Reading side-chain swaps in a minibinder

The target is an ABC-type transport auxiliary lipoprotein component domain-containing protein from Alteromonas sediminis.

Target sequence: MRVYRLSIAIFLVALLNGCSSQSVSLQYYLLHTPNDSVSVSLPPDAQPLLIRLTNLSVSDYLMQRGLAVQTAENALHISTQHIWAEPFEAGFKKKLTHALGPDYKLIYTNTKKDDEYMLDLSLLHLVATYQGDAVLDARYTLSSPTGSTVNKAFQVKLDLDSDGYGHAVSVYRQAIVLLADDIKTQLSAMQ

Starting minibinder: SIDKLKELLEKLIIKVAEAESEEDEKEIEKEVKKTIKTIKRLIEEQDNLPQVIHYIRIFIEALKLQYSPDNPYIKEARKLLYKAIFLEDAQ

Co-folded model of the target and the binder:
């Protein structure tokens, strides 16, 4: 309605004449959250297919306490105000395990079992870019218990359609779900 | 300058609020493009990024009065907003 547009326009012009200043305290972020849950339970007699995570390699900038962001083509900034609430690798493992469930479950035990699938995963990038998107770039190798192997690269670029580091982390969580879906597709094809 | 961006936004907001014709829509699009160009320059200068960020948020709300949420100008403005926010944190 024209009246609503005029009222909104008057408000926006008023905001132009105001100063906005905010102090920023430390903010903590999780990849795997307390509210994450398995959306579908397995039937009572079913068991998840176990996948042994034999190796997880992440780029060094993901091992930093602060969230990394790409500020230019060849430049990253490691935030001093936006912090991983737990080591990235631990949060990533938990989120990936959650995203693979309920049909599949990652395991990390020292004891190898003969009828396990094996996953070797390199996470090359998971970062908000200076172009306003989040990029996940990974390579992985799946091995079946019978010795079949699949080597695959997975890349996804997702728009950042809201502002802030919190939204960026929510998009990282979505990208991990897409990676898990890719892995599940390969597992299904190997069976 | 930052003052130039404020002037462009005031003009844009008024034009969007009063828009009724196809000529108005064409003029609005011209002003949107000028505003985007000015925002890009100010981000490259990296001076007073908090105020630039504030103005980009207002710009997005003004664009929402004219365009649908999936419009390319709104998407581009959001990309500029993220770039400005990340550069400010880097300072």
């Amino acid at each position: 309605m024209r009246v609503y547009r005029l009222s909104i326009a008057i408000f926006l012009v008023a905001l132009l004449n105001g100063c906005s200043s905010q102090s920023v305290s430390l903010q903590y972020y999780l990849l795997h959250t307390p509210n994450d849950s398995v959306s579908v339970s397995l039937p009572p007699d079913a068991q998840p297919l176990l996948i042994r995570l034999t190796n997880l390699s992440v780029s060094d900038y993901l091992m930093q306490r602060g969230l990394a962001v790409q500020t230019a083509e060849n430049a990253l900034h490691i935030s001093t105000q936006h912090i991983w609430a737990e080591p990235f690798e631990a949060g990533f493992k938990k989120k990936l395990t959650h995203a693979l469930g309920p049909d599949y479950k990652l395991i990390y035990t020292n004891t190898k079992k003969d009828d396990e699938y094996m996953l070797d995963l390199s996470l090359l990038h998971l970062v908000a870019t200076y172009q306003g998107d989040a990029v996940l770039d990974a390579r992985y190798t799946l091995s079946s218990p019978t010795g079949s192997t699949v080597n695959k690269a997975f890349q996804v670029k997702l728009d950042l359609d809201s502002d802030g580091y919190g939204h960026a982390v929510s998009v990282y969580r979505q990208a991990i779900v897409l990676l898990a879906d890719d892995i599940k597709t390969q597992l299904s094809a190997m069976q | 300058s930052i003052d130039k961006l404020k002037e462009l936004l005031e003009k844009l907001i008024i034009k969007v609020a009063e828009a009724e014709s196809e000529e108005d829509e064409k003029e609005i699009e011209k002003e949107v493009k000028k505003t985007i160009k000015t925002i890009k320059r100010l981000i490259e200068e990296q001076d007073n990024l908090p105020q630039v960020i504030h103005y980009i948020r207002i710009f997005i709300e003004a664009l929402k009065l004219q365009y649908s949420p999936d419009n390319p100008y709104i998407k581009e403005a959001r990309k500029l907003l993220y770039k400005a926010i990340f550069l400010e944190d880097a300072q």

All structures and binding effects here come from computation, not from measurement.

What happens with I13T, in the binder's first helix?

Prediction: The mutant ranks about level with the start, which remains the working design. Threonine is smaller and more polar than isoleucine, but neither version has a reliable placement on the target, so there are no contacts to compare.

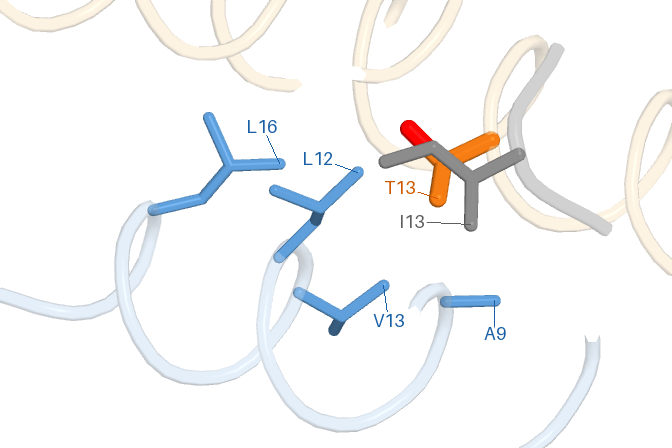
I13T near target A9, L12, V13 and L16, with the old side chain gray, the new one orange and target residues blue. Each close-up shows one of several predicted models, with close polar atoms joined by dashes; the text counts only contacts that most of the models share.

How about E10I, a turn earlier in that helix?

Prediction: The ranking hardly moves. Trading an acid for a hydrophobic side chain leaves the binding mode unresolved, and the swap is dropped.

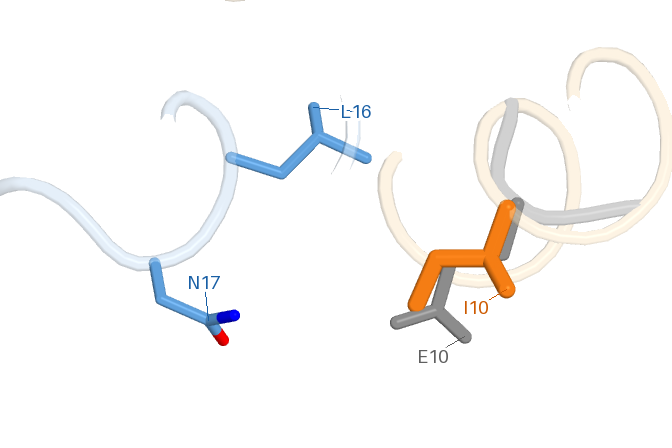
E10I with target L16 and N17.

Does I58L, in the third helix, make a difference?

Prediction: Essentially none. Leucine rearranges the same hydrophobic bulk, and the binder still has no definite seat on the target. I58 stays.

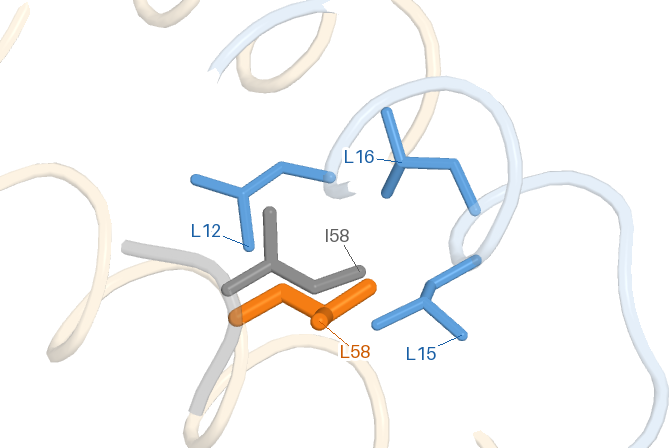
I58L beside target L12, L15 and L16.

What does A19S do in the loop after the first helix?

Prediction: This mutant ranks much like the start. Serine adds a hydroxyl, but the docking is too uncertain to assign it a partner, and alanine is retained.

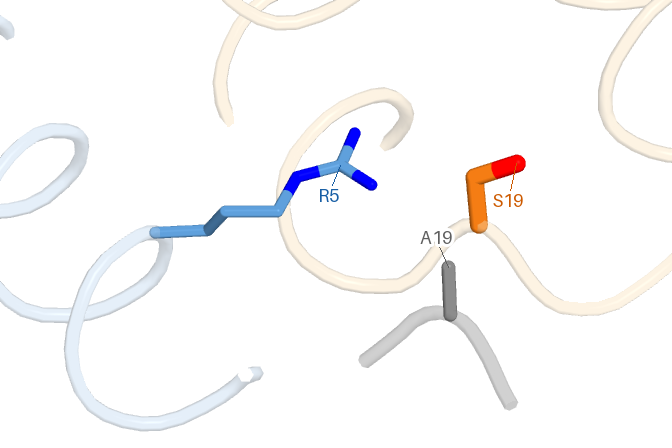
A19S with target R5.

And L9W, back in the first helix?

Prediction: It ranks worse and is discarded. The large indole may be hard to accommodate, though with neither version reliably docked, contacts cannot supply the reason.

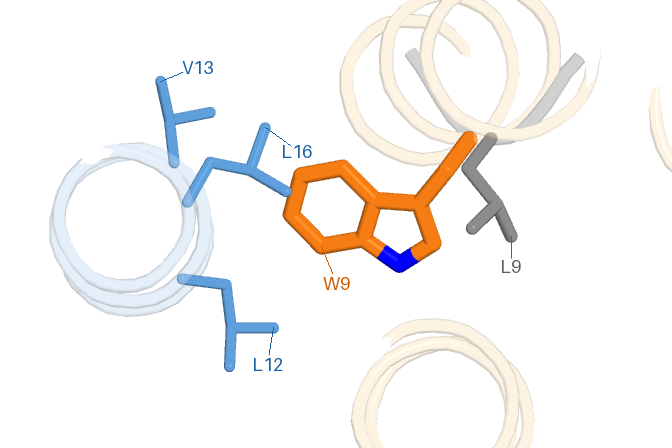
L9W near target L12, V13 and L16.

What follows from L65R, in the third helix?

Prediction: The rank is about unchanged. A long, positive side chain settles the binder's position no better than leucine does, so L65 remains.

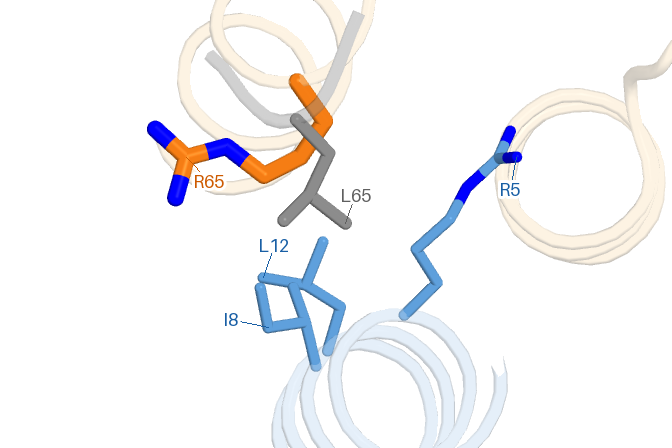
L65R with target R5, I8 and L12.

What if the swap there is L65V?

Prediction: Again the mutant ranks about the same. Valine does acquire modelled contacts, against R5 and I8 in a target helix, but they bring no clear advantage. The start is still the working design.

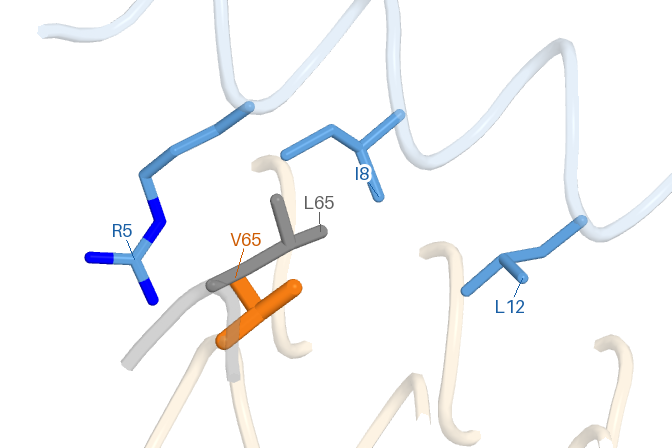
L65V with target R5, I8 and L12.

How does R78Y, in the fourth helix, fare?

Prediction: It ranks far better and becomes the working design. The previously unplaced binder now has a defined position, with Y78 lying against D161 and S162 in a target loop. Arginine might seem the natural partner for an aspartate, but a flat, fairly rigid ring may fit this surface better than a flexible charged chain.

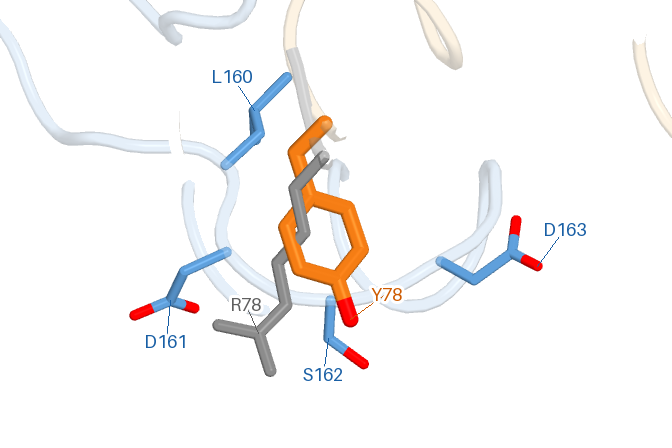
R78Y beside target L160, D161, S162 and D163.

What does Y78E do at that same position?

Prediction: The swap is predicted to destabilize the complex greatly. The ring's contacts with target D161 and S162 go, along with any reliable docking. Glutamate could be repelled by the acidic loop, but arginine also fares poorly here, suggesting that the ring itself matters. Y78 is kept.

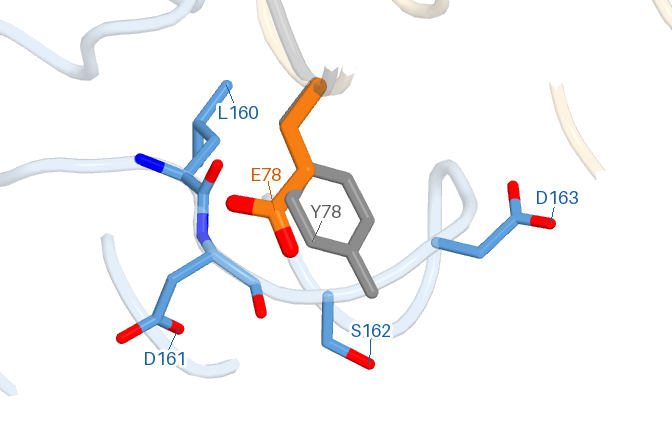
Y78E laid onto the earlier design's pose, with target L160, D161, S162 and D163.

How does I13T behave now, alongside Y78?

Prediction: It ranks about even with the working design. Binder I13 rests against A9, L12, V13 and L16 on the target helix. The shorter threonine keeps all but L16, and binder Q66 loses its hydrogen bond to target R5. These losses appear tolerable, but nothing is gained, so I13 stays.

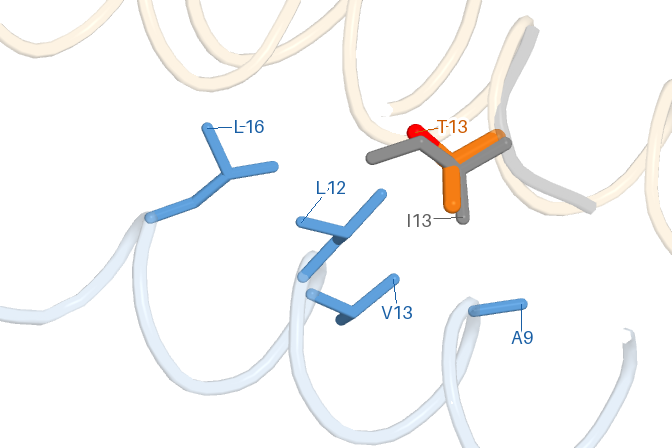
I13T against target A9, L12, V13 and L16.

What about reversing a first-helix charge with E10K?

Prediction: Binding is predicted to stay much the same. Either side chain only grazes target L16, which may be why the sign of the charge matters little. A new hydrogen bond from binder Q51 to the backbone of target S20 brings no evident benefit, and the swap is set aside.

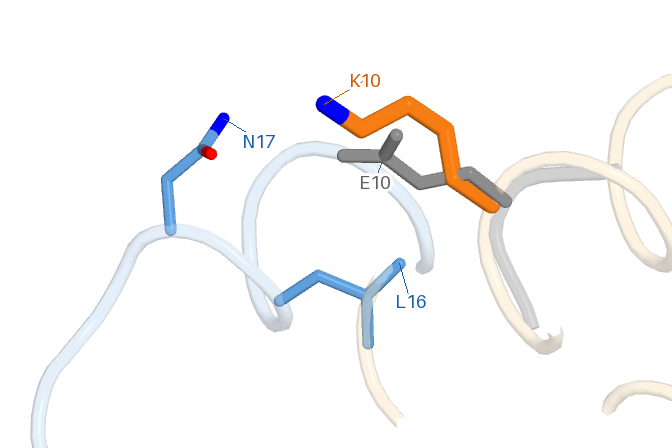
E10K near target L16 and N17.

What is the effect of Y82A, in the fourth helix?

Prediction: The mutant is predicted to bind far more weakly. Y82 lies against target L160, S162 and G164 and hydrogen-bonds to the backbone of the last two, whereas alanine merely brushes L160. Its neighbors shift as well: binder K79 trades target Q131 for a salt bridge with D133, I85 moves from Y165 to G164, and D89 exchanges packing against S79 for Y165. The new contacts apparently cannot replace a side chain offering both a broad ring and a hydroxyl. Y82 stays.

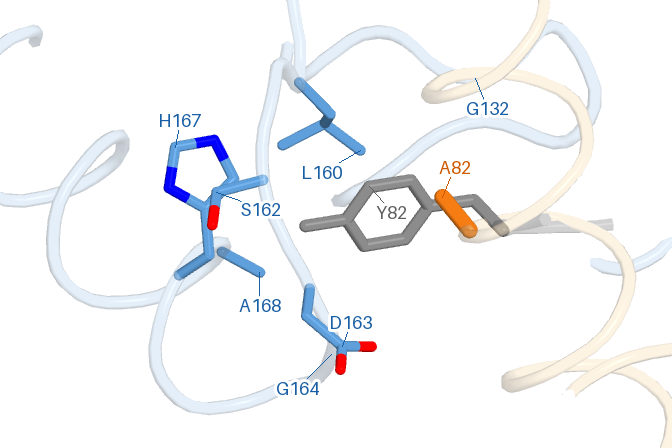
Y82A among target G132, L160, S162, D163, G164, H167 and A168.

Where does K79I, a turn back along that helix, leave the design?

Prediction: It ranks worse, so lysine remains. Isoleucine keeps the contact with target Q131 and adds G132, so lost contacts do not explain the decline. Perhaps this polar patch suits a flexible, charged side chain better than a branched, oily one.

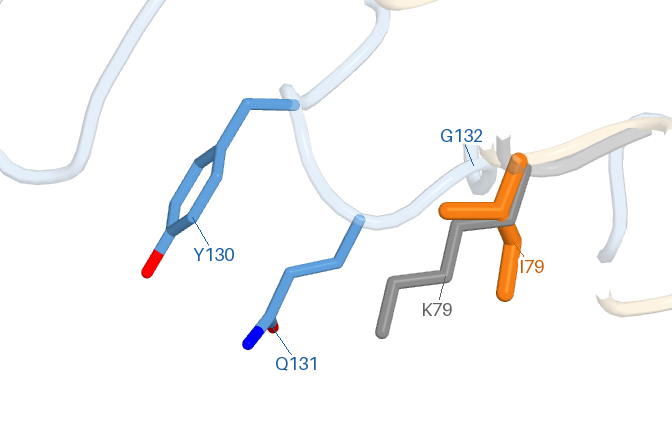
K79I beside target Y130, Q131 and G132.

What comes of E20I, in the loop after the first helix?

Prediction: There is little change in rank. Binder E20 forms a salt bridge with target R2, while isoleucine finds no lasting partner; elsewhere, binder P50 gains contact with target Q22. The bridge seems dispensable, but the swap offers no advantage and is not carried forward.

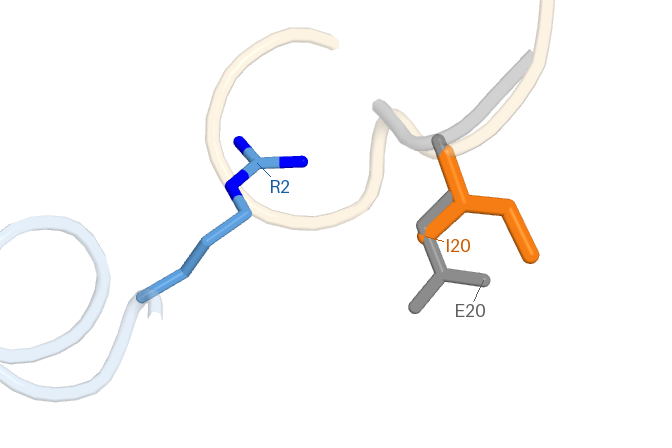
E20I with target R2.

How does the complex respond to A90N, near the end of the fourth helix?

Prediction: It is predicted to be strongly destabilized. A90 sits against H77 on a target strand, and with asparagine the binder's placement becomes uncertain. Alanine's methyl may be a close fit here, and asparagine is also a poorer helix former. The working design keeps A90.

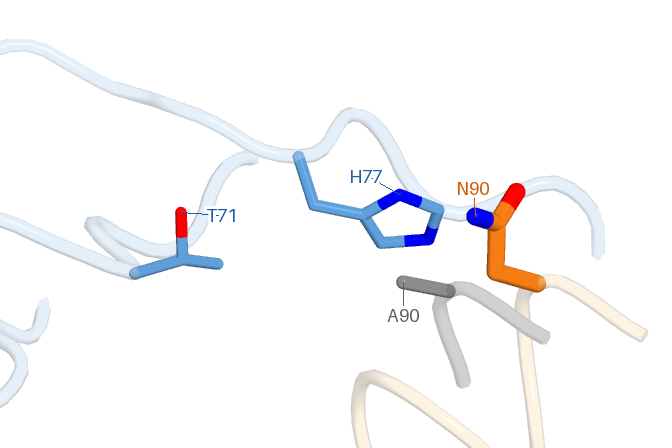
A90N near target T71 and H77.

What about R57N, in the third helix?

Prediction: This mutant ranks far worse and is dropped. Binder R57 forms a salt bridge with target D163, in the loop that Y78 and Y82 also engage. With the short, neutral asparagine, no dependable binding mode remains, suggesting that arginine's reach and charge help anchor the binder.

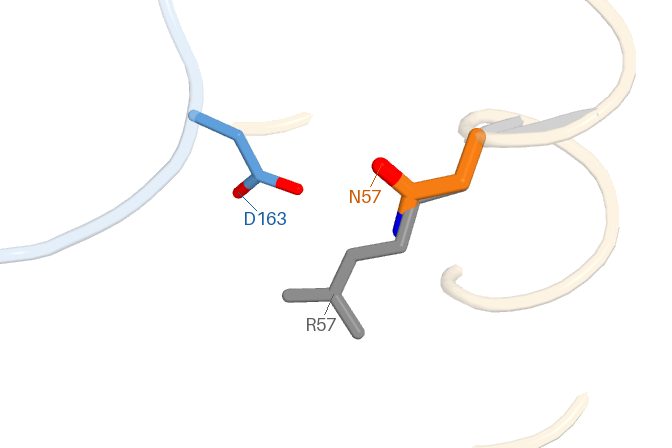
R57N laid onto the earlier design's pose, with target D163.

What does I85M do in the fourth helix?

Prediction: The mutant is predicted to bind more tightly, and it becomes the working design. Isoleucine contacts target Y165; methionine keeps that contact and also reaches G164, while binder F86 gains contact with target T129. The longer, unbranched chain probably follows this surface more closely.

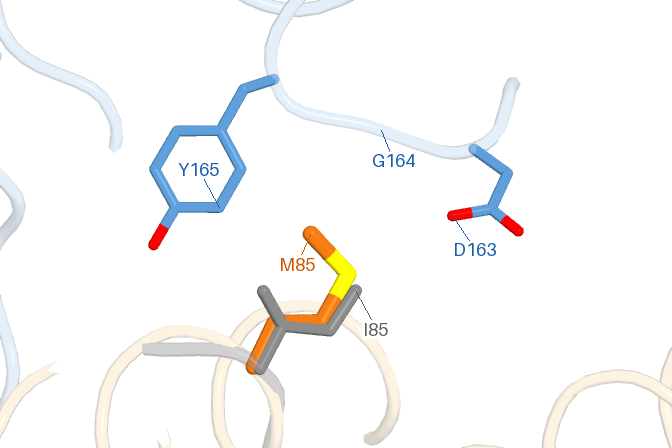
I85M against target D163, G164 and Y165.

And what happens with A90G, further along the same helix?

Prediction: Much weaker binding is predicted, so A90 is retained. Without the methyl group, only a glancing contact with target H77 remains, and a new contact between binder K79 and target G132 does not make up for it. Glycine may also loosen the helix. Since larger asparagine fares badly too, alanine's size and helix preference both plausibly count.

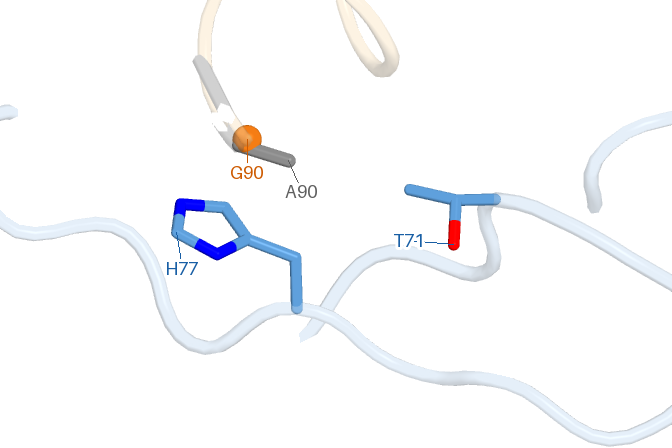
A90G near target T71 and H77.

The best design overall carries R78Y + I85M. It ranks far better than the start and has a confidently predicted interface.

Final sequence: SIDKLKELLEKLIIKVAEAESEEDEKEIEKEVKKTIKTIKRLIEEQDNLPQVIHYIRIFIEALKLQYSPDNPYIKEAYKLLYKAMFLEDAQ

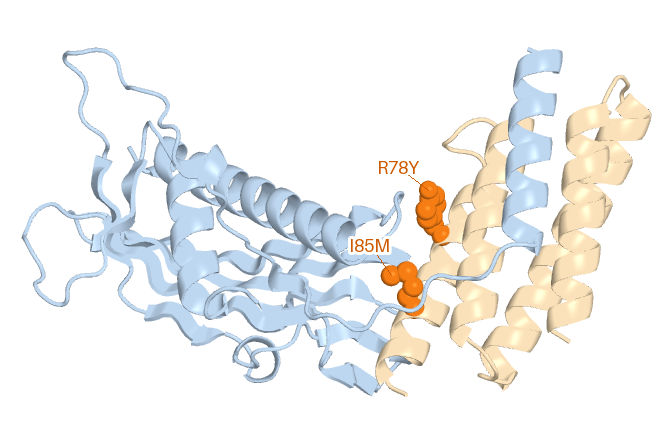
The final complex, with the target pale blue, the binder pale orange and side chains that differ from the start as orange spheres.

So what does this target want from a binder? The predictions chiefly favor a close fit to its L160 to Y165 stretch: tyrosine at binder position 78 against D161 and S162, tyrosine at 82 for packing and backbone hydrogen bonds, arginine at 57 to pair with D163, and methionine at 85 over G164 and Y165. They also favor alanine at 90 against target H77 and lysine at 79 beside Q131. Binder F86, against target V69, A128, T129 and Y165, and D89, hydrogen-bonded to H77, S79 and Y165, extend this modelled interface, though neither is tested by a swap.

Binder L9, I13, I58 and L65 cover the hydrophobic face of the target helix running through I8, L12 and L16. This side appears more forgiving, with the swaps tried at 10, 13 and 20 making little difference. The predictions argue against a charged residue at 78, alanine at 82, asparagine at 57, asparagine or glycine at 90 and, less strongly, isoleucine at 79 or tryptophan at 9, the last tried only in the starting design.